Engineer: The target is the homolog to phage PhiH1 repressor protein from Halobacterium salinarum, possibly one domain of it.

Target sequence: MVREHSAWLRALDERLLEHLHEAGESNPMLMAEHPRFEEVGISSGQIRERCLQLADAGLAGMTGKGWFDVTTWGQQYLDVKVDSRHQPRRVL

Starting nanobody, numbered sequentially: QVQLQESGGGLVQAGGSLRLSCAASGTIFRILIGGWYRQAPGKEREFVAAITRSGFIFYADSVKGRFTISRDNAKNTVYLQMNSLKPEDTAVYYCAVNARNPSTGTNIEYWGQGTQVTVSS

This is the structural model for those sequences.
Amino acid sequence: MVREHSAWLRALDERLLEHLHEAGESNPMLMAEHPRFEEVGISSGQIRERCLQLADAGLAGMTGKGWFDVTTWGQQYLDVKVDSRHQPRRVL
Amino acid sequence: QVQLQESGGGLVQAGGSLRLSCAASGTIFRILIGGWYRQAPGKEREFVAAITRSGFIFYADSVKGRFTISRDNAKNTVYLQMNSLKPEDTAVYYCAVNARNPSTGTNIEYWGQGTQVTVSS
Repeated sequence: MVREHSAWLRALDERLLEHLHEAGESNPMLMAEHPRFEEVGISSGQIRERCLQLADAGLAGMTGKGWFDVTTWGQQYLDVKVDSRHQPRRVL
Repeated sequence: QVQLQESGGGLVQAGGSLRLSCAASGTIFRILIGGWYRQAPGKEREFVAAITRSGFIFYADSVKGRFTISRDNAKNTVYLQMNSLKPEDTAVYYCAVNARNPSTGTNIEYWGQGTQVTVSS
């Protein structure tokens, strides 16, 4: 399946939303050490930057002091733009 | 606090068009993402369309190509242009927005009261 990339949304953003959906709330340092991101060499700083952009867009939400989770809107995006095999869970 | 005022619903013949509006008023919050859900009698609420502050848009498959979402950030208003309406589009349409609370920096979700759209054959 080929993911669609818009001028705003990046492949990293979709990977971040997928991770938050699957793993629950997290932070950029923990995500940078997770195999999903470590293998591609993405720094915690790059992850933080994208998480802040996703939160500014309302697709992620800040849950406290540098922690993030996926919002209902982020889950809706995953459902319509990414593989529907993602399992739903309670989201922000 | 933010209040959402929906308008533009009503009765229309199949094949017709309606334009829904959702105007936000009250406390000055920045709307991060806004969109529409709908609920037909006896069915679960389903997603229709969303638009982010930067203009990124996504739709449910059932409305893609027929509905167009837009926003006017100066008026804090989200619009849904519904064309080629079908009887199965009959539902209460709810506007919802996620806005950043300027005091805490956290997201707050607001919902409208709903507006009835009825498409007759």

Analyst: All structures and binding outcomes here are computed predictions, and none has been measured.

Engineer: The first variant changes threonine 52 to arginine and tyrosine 59 to leucine, both in CDR2. What happens?

Analyst: It is predicted to bind more weakly, so the starting design remains the incumbent. Binder Thr52 rests against target Ala57, while binder Tyr59 only grazes target Val80. Arginine may be too long for threonine's place, but the variant has no reliable pose, and either substitution could be responsible.

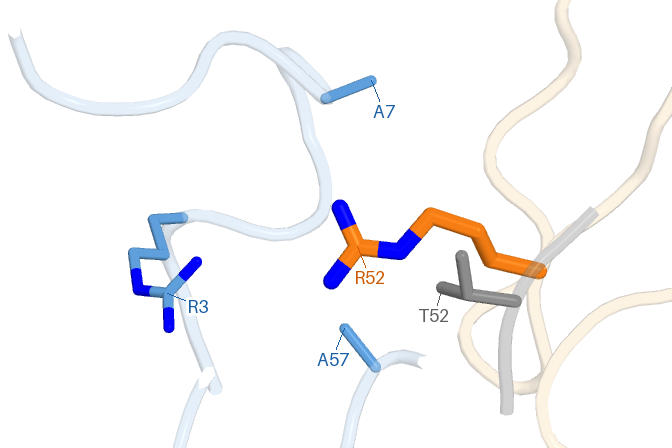
Threonine 52 to arginine with target Arg3, Ala7 and Ala57, the old side chain in gray, the new in orange and target residues in blue. Here and below, any dashes link polar atoms that lie close in one sampled model; the text follows the consensus of the predictions, so the two can differ.

Engineer: What about glutamate 109 to aspartate, in CDR3?

Analyst: Predicted binding is about the same, and the incumbent stays. Glu109 brushes target Thr72 and Trp73, whereas the shorter aspartate keeps the charge and hydrogen-bonds to Trp73. That new bond brings no clear gain here.

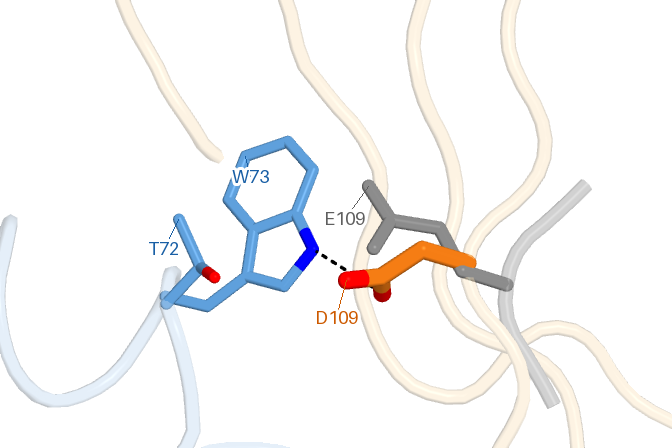
Glutamate 109 to aspartate, with target Thr72 and Trp73.

Engineer: And isoleucine 33 to alanine, in CDR1?

Analyst: Computed binding goes down sharply, so Ile33 stays. It lies against target Gly58 and Trp73. No dependable pose emerges with alanine, whose lone methyl group probably cannot fill the space between that loop and the helix's indole ring.

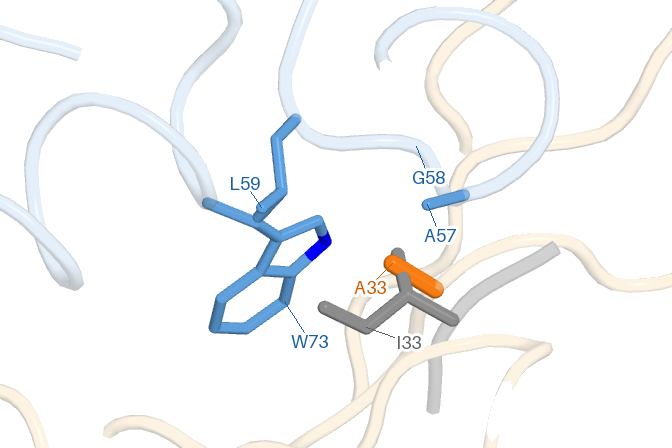
Isoleucine 33 to alanine, with target Ala57, Gly58, Leu59 and Trp73.

Engineer: Suppose we combine threonine 52 to tryptophan, tyrosine 59 to isoleucine and arginine 100 to tyrosine.

Analyst: The predicted effect is strongly negative, and none is kept. Tryptophan puts a large ring where Thr52 meets target Ala57, binder position 59 again loses its tyrosine, and the CDR3 arginine that hydrogen-bonds to target Ala55's backbone is gone. Crowding at 52 would fit both variants there, but neither isolates it or gives a trustworthy pose.

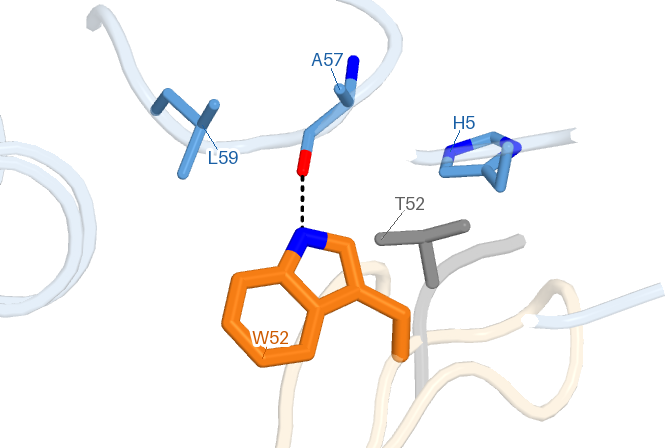
Threonine 52 to tryptophan, with target His5, Ala57 and Leu59.

Engineer: How do phenylalanine 58 to tyrosine, alanine 96 to arginine and glycine 105 to proline fare together?

Analyst: That variant is predicted to bind far more weakly and is dropped. In the incumbent, binder Phe58 nestles against target Leu59, Gln76 and Tyr77, Ala96 touches target Trp73, and Gly105 has no lasting contact. An added hydroxyl, a bulky charge beside the indole or a stiffened CDR3 could each interfere. With the pose uncertain, the cause stays open.

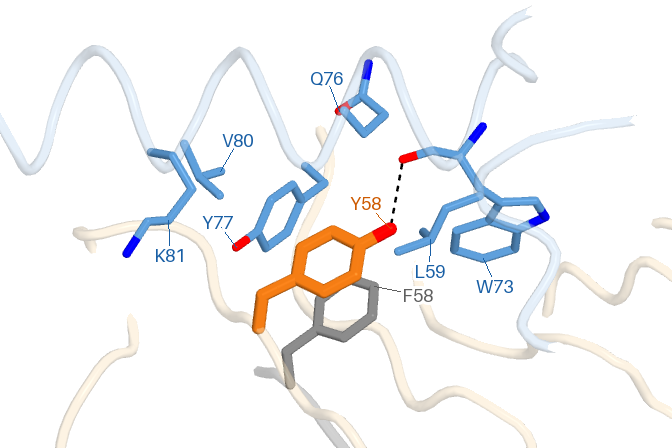
Phenylalanine 58 to tyrosine, with target Leu59, Trp73, Gln76, Tyr77 and Val80.

Engineer: Next come isoleucine 33 to valine and isoleucine 108 to glutamate.

Analyst: Predicted binding is much weaker, with no settled pose, and the incumbent holds. Valine is one carbon smaller and may cover target Gly58 and Trp73 less fully. Binder Ile108 has no consistent target contact, but a charge there could disturb CDR3, so valine cannot take the blame alone.

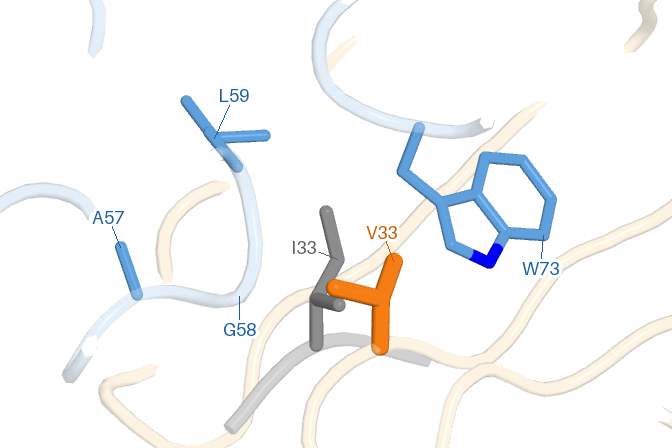
Isoleucine 33 to valine, with target Ala57, Gly58, Leu59 and Trp73.

Engineer: What does isoleucine 33 to methionine do by itself?

Analyst: It is predicted to be very harmful and is set aside. Methionine is nonpolar and similar in size, but unbranched and flexible, and it yields no convincing pose. Together with the alanine and valine variants, this suggests that target Gly58 and Trp73 suit isoleucine's particular shape.

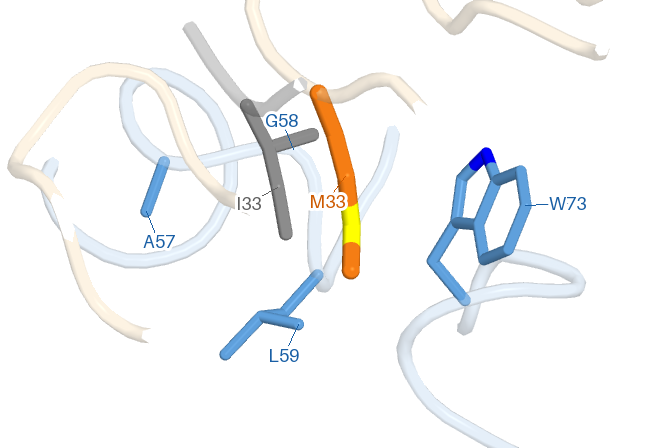
Isoleucine 33 to methionine, with target Ala57, Gly58, Leu59 and Trp73.

Engineer: How about leucine 32 to methionine with glutamate 109 to leucine?

Analyst: Computed binding falls a long way, so both are discarded. Binder Leu32 sits against target Gly58, and Glu109 lies at the edge of target Trp73. Leucine at 109 removes both the charge and the side chain's ability to hydrogen-bond, which might matter, though the unresolved pose leaves methionine equally suspect.

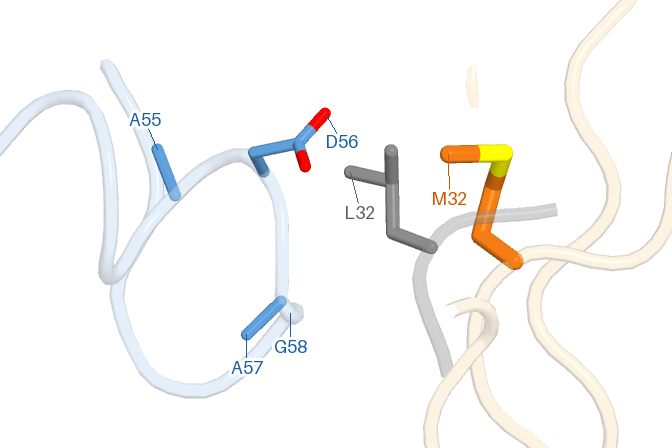
Leucine 32 to methionine, with target Ala55, Asp56, Ala57 and Gly58.

Engineer: And asparagine 98 to arginine, in CDR3?

Analyst: It is predicted to bind more tightly and becomes the incumbent. Asn98 touches only target Trp73, while arginine also reaches target Gly58 and Thr71. Its long chain and flat charged tip suit an aromatic neighbor, and the wider coverage plausibly explains the gain. Binder Glu109 also gains a hydrogen bond to Trp73, although binder Phe56 leaves target Ser6 and Arg100 loses its bond to target Ala55.

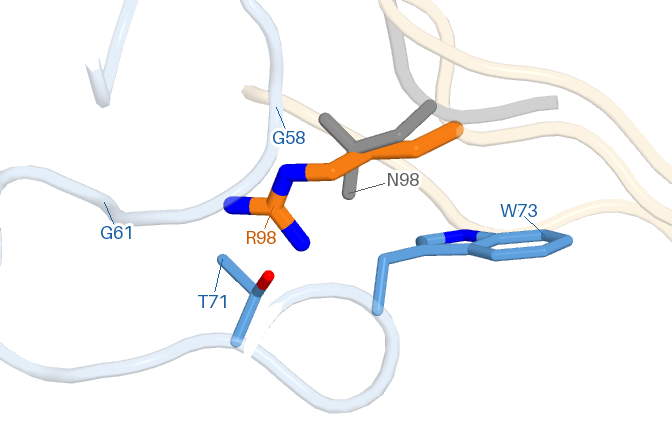
Asparagine 98 to arginine, with target Gly58, Gly61, Thr71 and Trp73.

Engineer: On that background, what about leucine 32 to valine and serine 54 to threonine?

Analyst: Computed binding is essentially unchanged, so neither is adopted. Leu32's contact with target Gly58 gives way to valine's light touch along target Ala55 to Gly58. Ser54 leans on target Trp8, whereas threonine only skims target Asp56 and Ala57. Binder Arg98 also loses Gly58, so these contacts look dispensable in this variant.

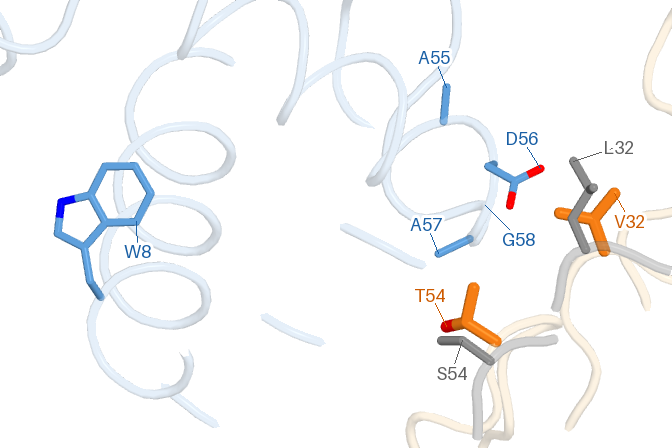
Leucine 32 to valine and serine 54 to threonine, with target Trp8, Ala55, Asp56, Ala57 and Gly58.

Engineer: Now take leucine 32 to arginine, glycine 35 to isoleucine and serine 54 to asparagine.

Analyst: Predicted binding is far weaker, and the incumbent stands. Binder Gly35 just reaches target Trp73, so a branched side chain may collide with the ring. The variant also puts a charge by target Gly58 and an amide by target Trp8. Lacking a credible pose, it cannot separate these effects.

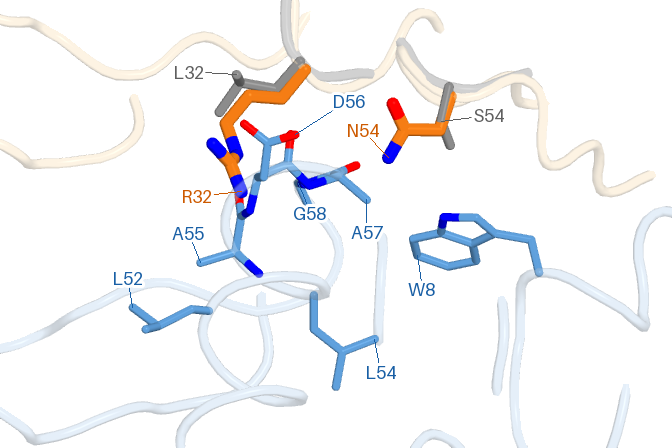
Leucine 32 to arginine and serine 54 to asparagine, laid onto the incumbent's pose, with target Trp8, Ala55, Asp56, Ala57 and Gly58.

Engineer: What follows from serine 54 to methionine, phenylalanine 56 to tryptophan and glutamate 109 to isoleucine?

Analyst: The set is predicted to be very harmful and is not kept. Binder Phe56 fits among target His5, Trp8, Leu9 and Tyr77, with Ser54 also against Trp8, so enlarging both may overfill that patch. Isoleucine also cannot make Glu109's hydrogen bond to target Trp73. These remain guesses, since the pose is unreliable.

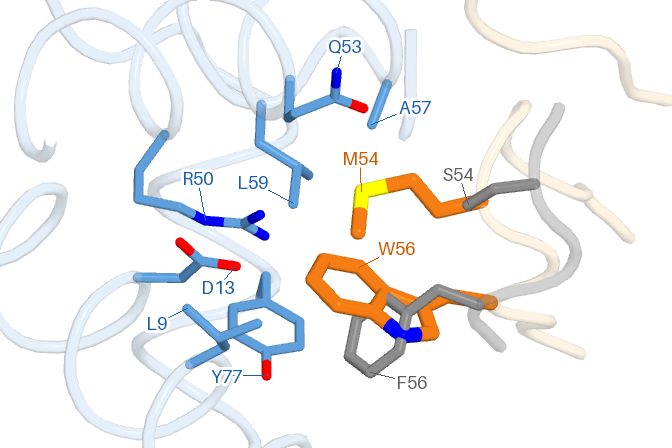
Phenylalanine 56 to tryptophan and serine 54 to methionine, with target Leu9, Ala57, Leu59 and Tyr77.

Engineer: And leucine 32 to tyrosine with serine 54 to threonine?

Analyst: Computed binding goes down, leaving the incumbent in place. Tyrosine lies on target Asp56 instead of Gly58, threonine trades target Trp8 for a faint touch on Asp56, and binder Arg98 again loses Gly58. Because the same threonine is tolerated alongside Val32, the large ring at 32 is the likelier problem.

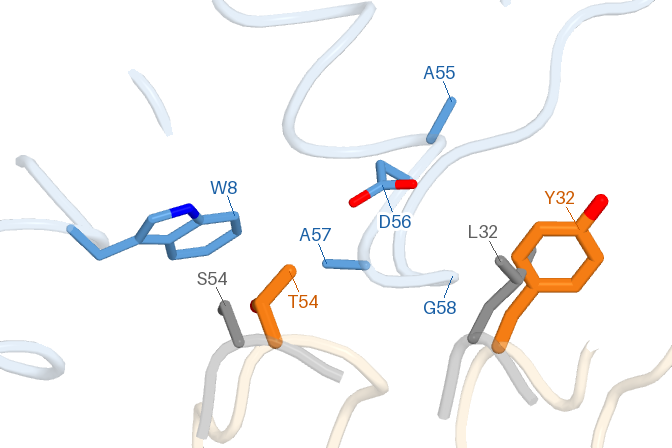
Leucine 32 to tyrosine and serine 54 to threonine, with target Trp8, Ala55, Asp56, Ala57 and Gly58.

Engineer: What about serine 54 to asparagine, isoleucine 57 to alanine and serine 103 to threonine?

Analyst: Predicted binding is stronger, and all three enter the incumbent. Asn54 keeps serine's contact with target Trp8. Binder Ala57 gives up isoleucine's contact with target His5, while binder Phe56 regains target Ser6. Position 103 has no stable contact either way. CDR2 may settle better, but no single substitution earns the credit. Asn54 is evidently tolerable, which points to Arg32 or Ile35 in the earlier variant containing it.

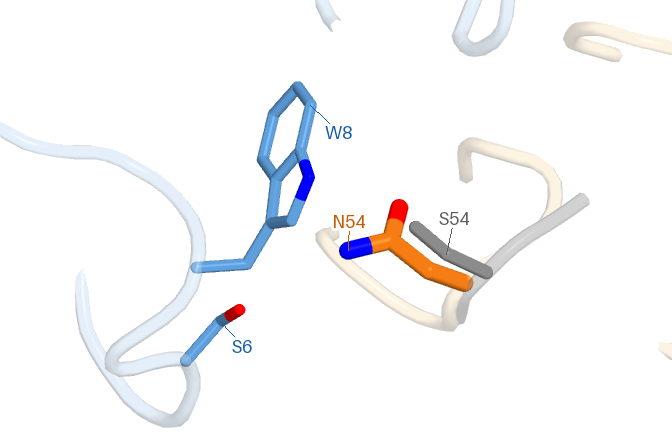
Serine 54 to asparagine, with target Ser6 and Trp8.

Engineer: Then asparagine 107 to alanine with glutamate 109 to aspartate?

Analyst: The predicted effect is positive, making this the incumbent. Asp109 preserves glutamate's hydrogen bond to target Trp73, and position 107 makes no persistent contact before or after, so the contacts do not explain the gain. Aspartate alone is neutral in the starting design, so Ala107, the pairing or the changed background may matter.

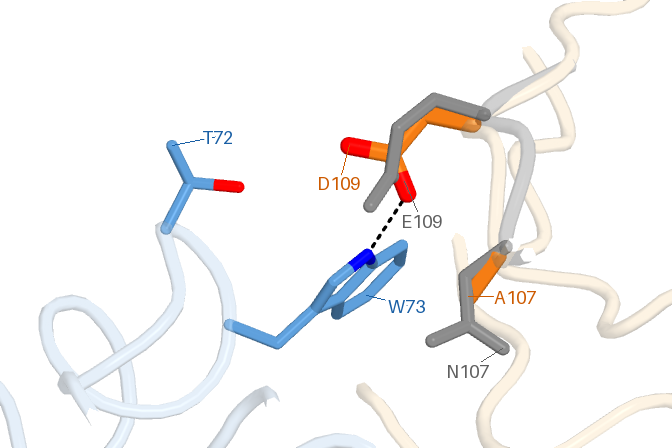
Glutamate 109 to aspartate and asparagine 107 to alanine, with target Thr72 and Trp73.

Engineer: How do glycine 35 to tyrosine and phenylalanine 58 to leucine fare?

Analyst: The variant is predicted to bind much more weakly, has no clear pose and is dropped. Binder Phe58 spans target Leu59, Gln76, Tyr77 and Val80, which leucine probably covers less well. Tyrosine at 35 may crowd target Trp73, as isoleucine might, though neither appears alone.

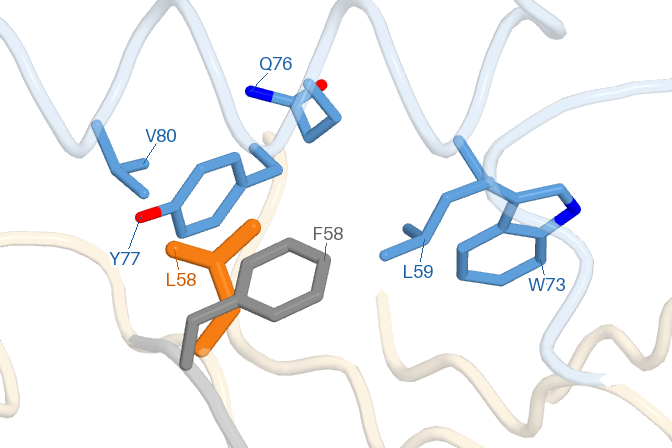
Phenylalanine 58 to leucine, laid onto the incumbent's pose, with target Leu59, Trp73, Gln76, Tyr77 and Val80.

Engineer: Which design is best overall?

Analyst: The incumbent carrying Asn54, Ala57, Arg98, Thr103, Ala107 and Asp109. It is predicted to bind far more tightly than the start, with a confidently modelled interface.

Final sequence: QVQLQESGGGLVQAGGSLRLSCAASGTIFRILIGGWYRQAPGKEREFVAAITRNGFAFYADSVKGRFTISRDNAKNTVYLQMNSLKPEDTAVYYCAVRARNPTTGTAIDYWGQGTQVTVSS

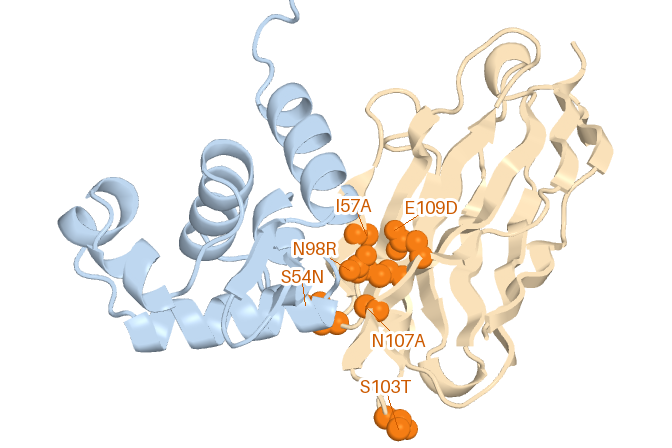
The whole final complex, with the target pale blue, the binder pale orange and side chains that differ from the start as orange spheres.

Engineer: So what does this target want from a binder?

Analyst: The predictions favor surrounding target Trp73 with binder Ile33, framework Tyr37, small Ala50 and Ala96, long Arg98 and a hydrogen-bonding acid at 109. Single substitutions give the clearest support to Ile33 and Arg98.

They also favor aromatic cover nearby: binder Phe56 on target Trp8, Leu9 and Tyr77, Phe58 on target Leu59, Gln76, Tyr77 and Val80, and Phe47 on target Gln76 and Val80. Modest side chains suit binder positions 32, 52 and 54. In the final model, binder Arg30 and Arg100 form salt bridges with target Asp56, and Lys64 hydrogen-bonds to target Ser84.

Above all, the predictions argue against replacing Ile33. More tentatively, since the evidence comes from combined substitutions, they disfavor bulk at binder positions 32, 35, 52 and 96, altering Phe56 or Phe58, and a nonpolar side chain at 109.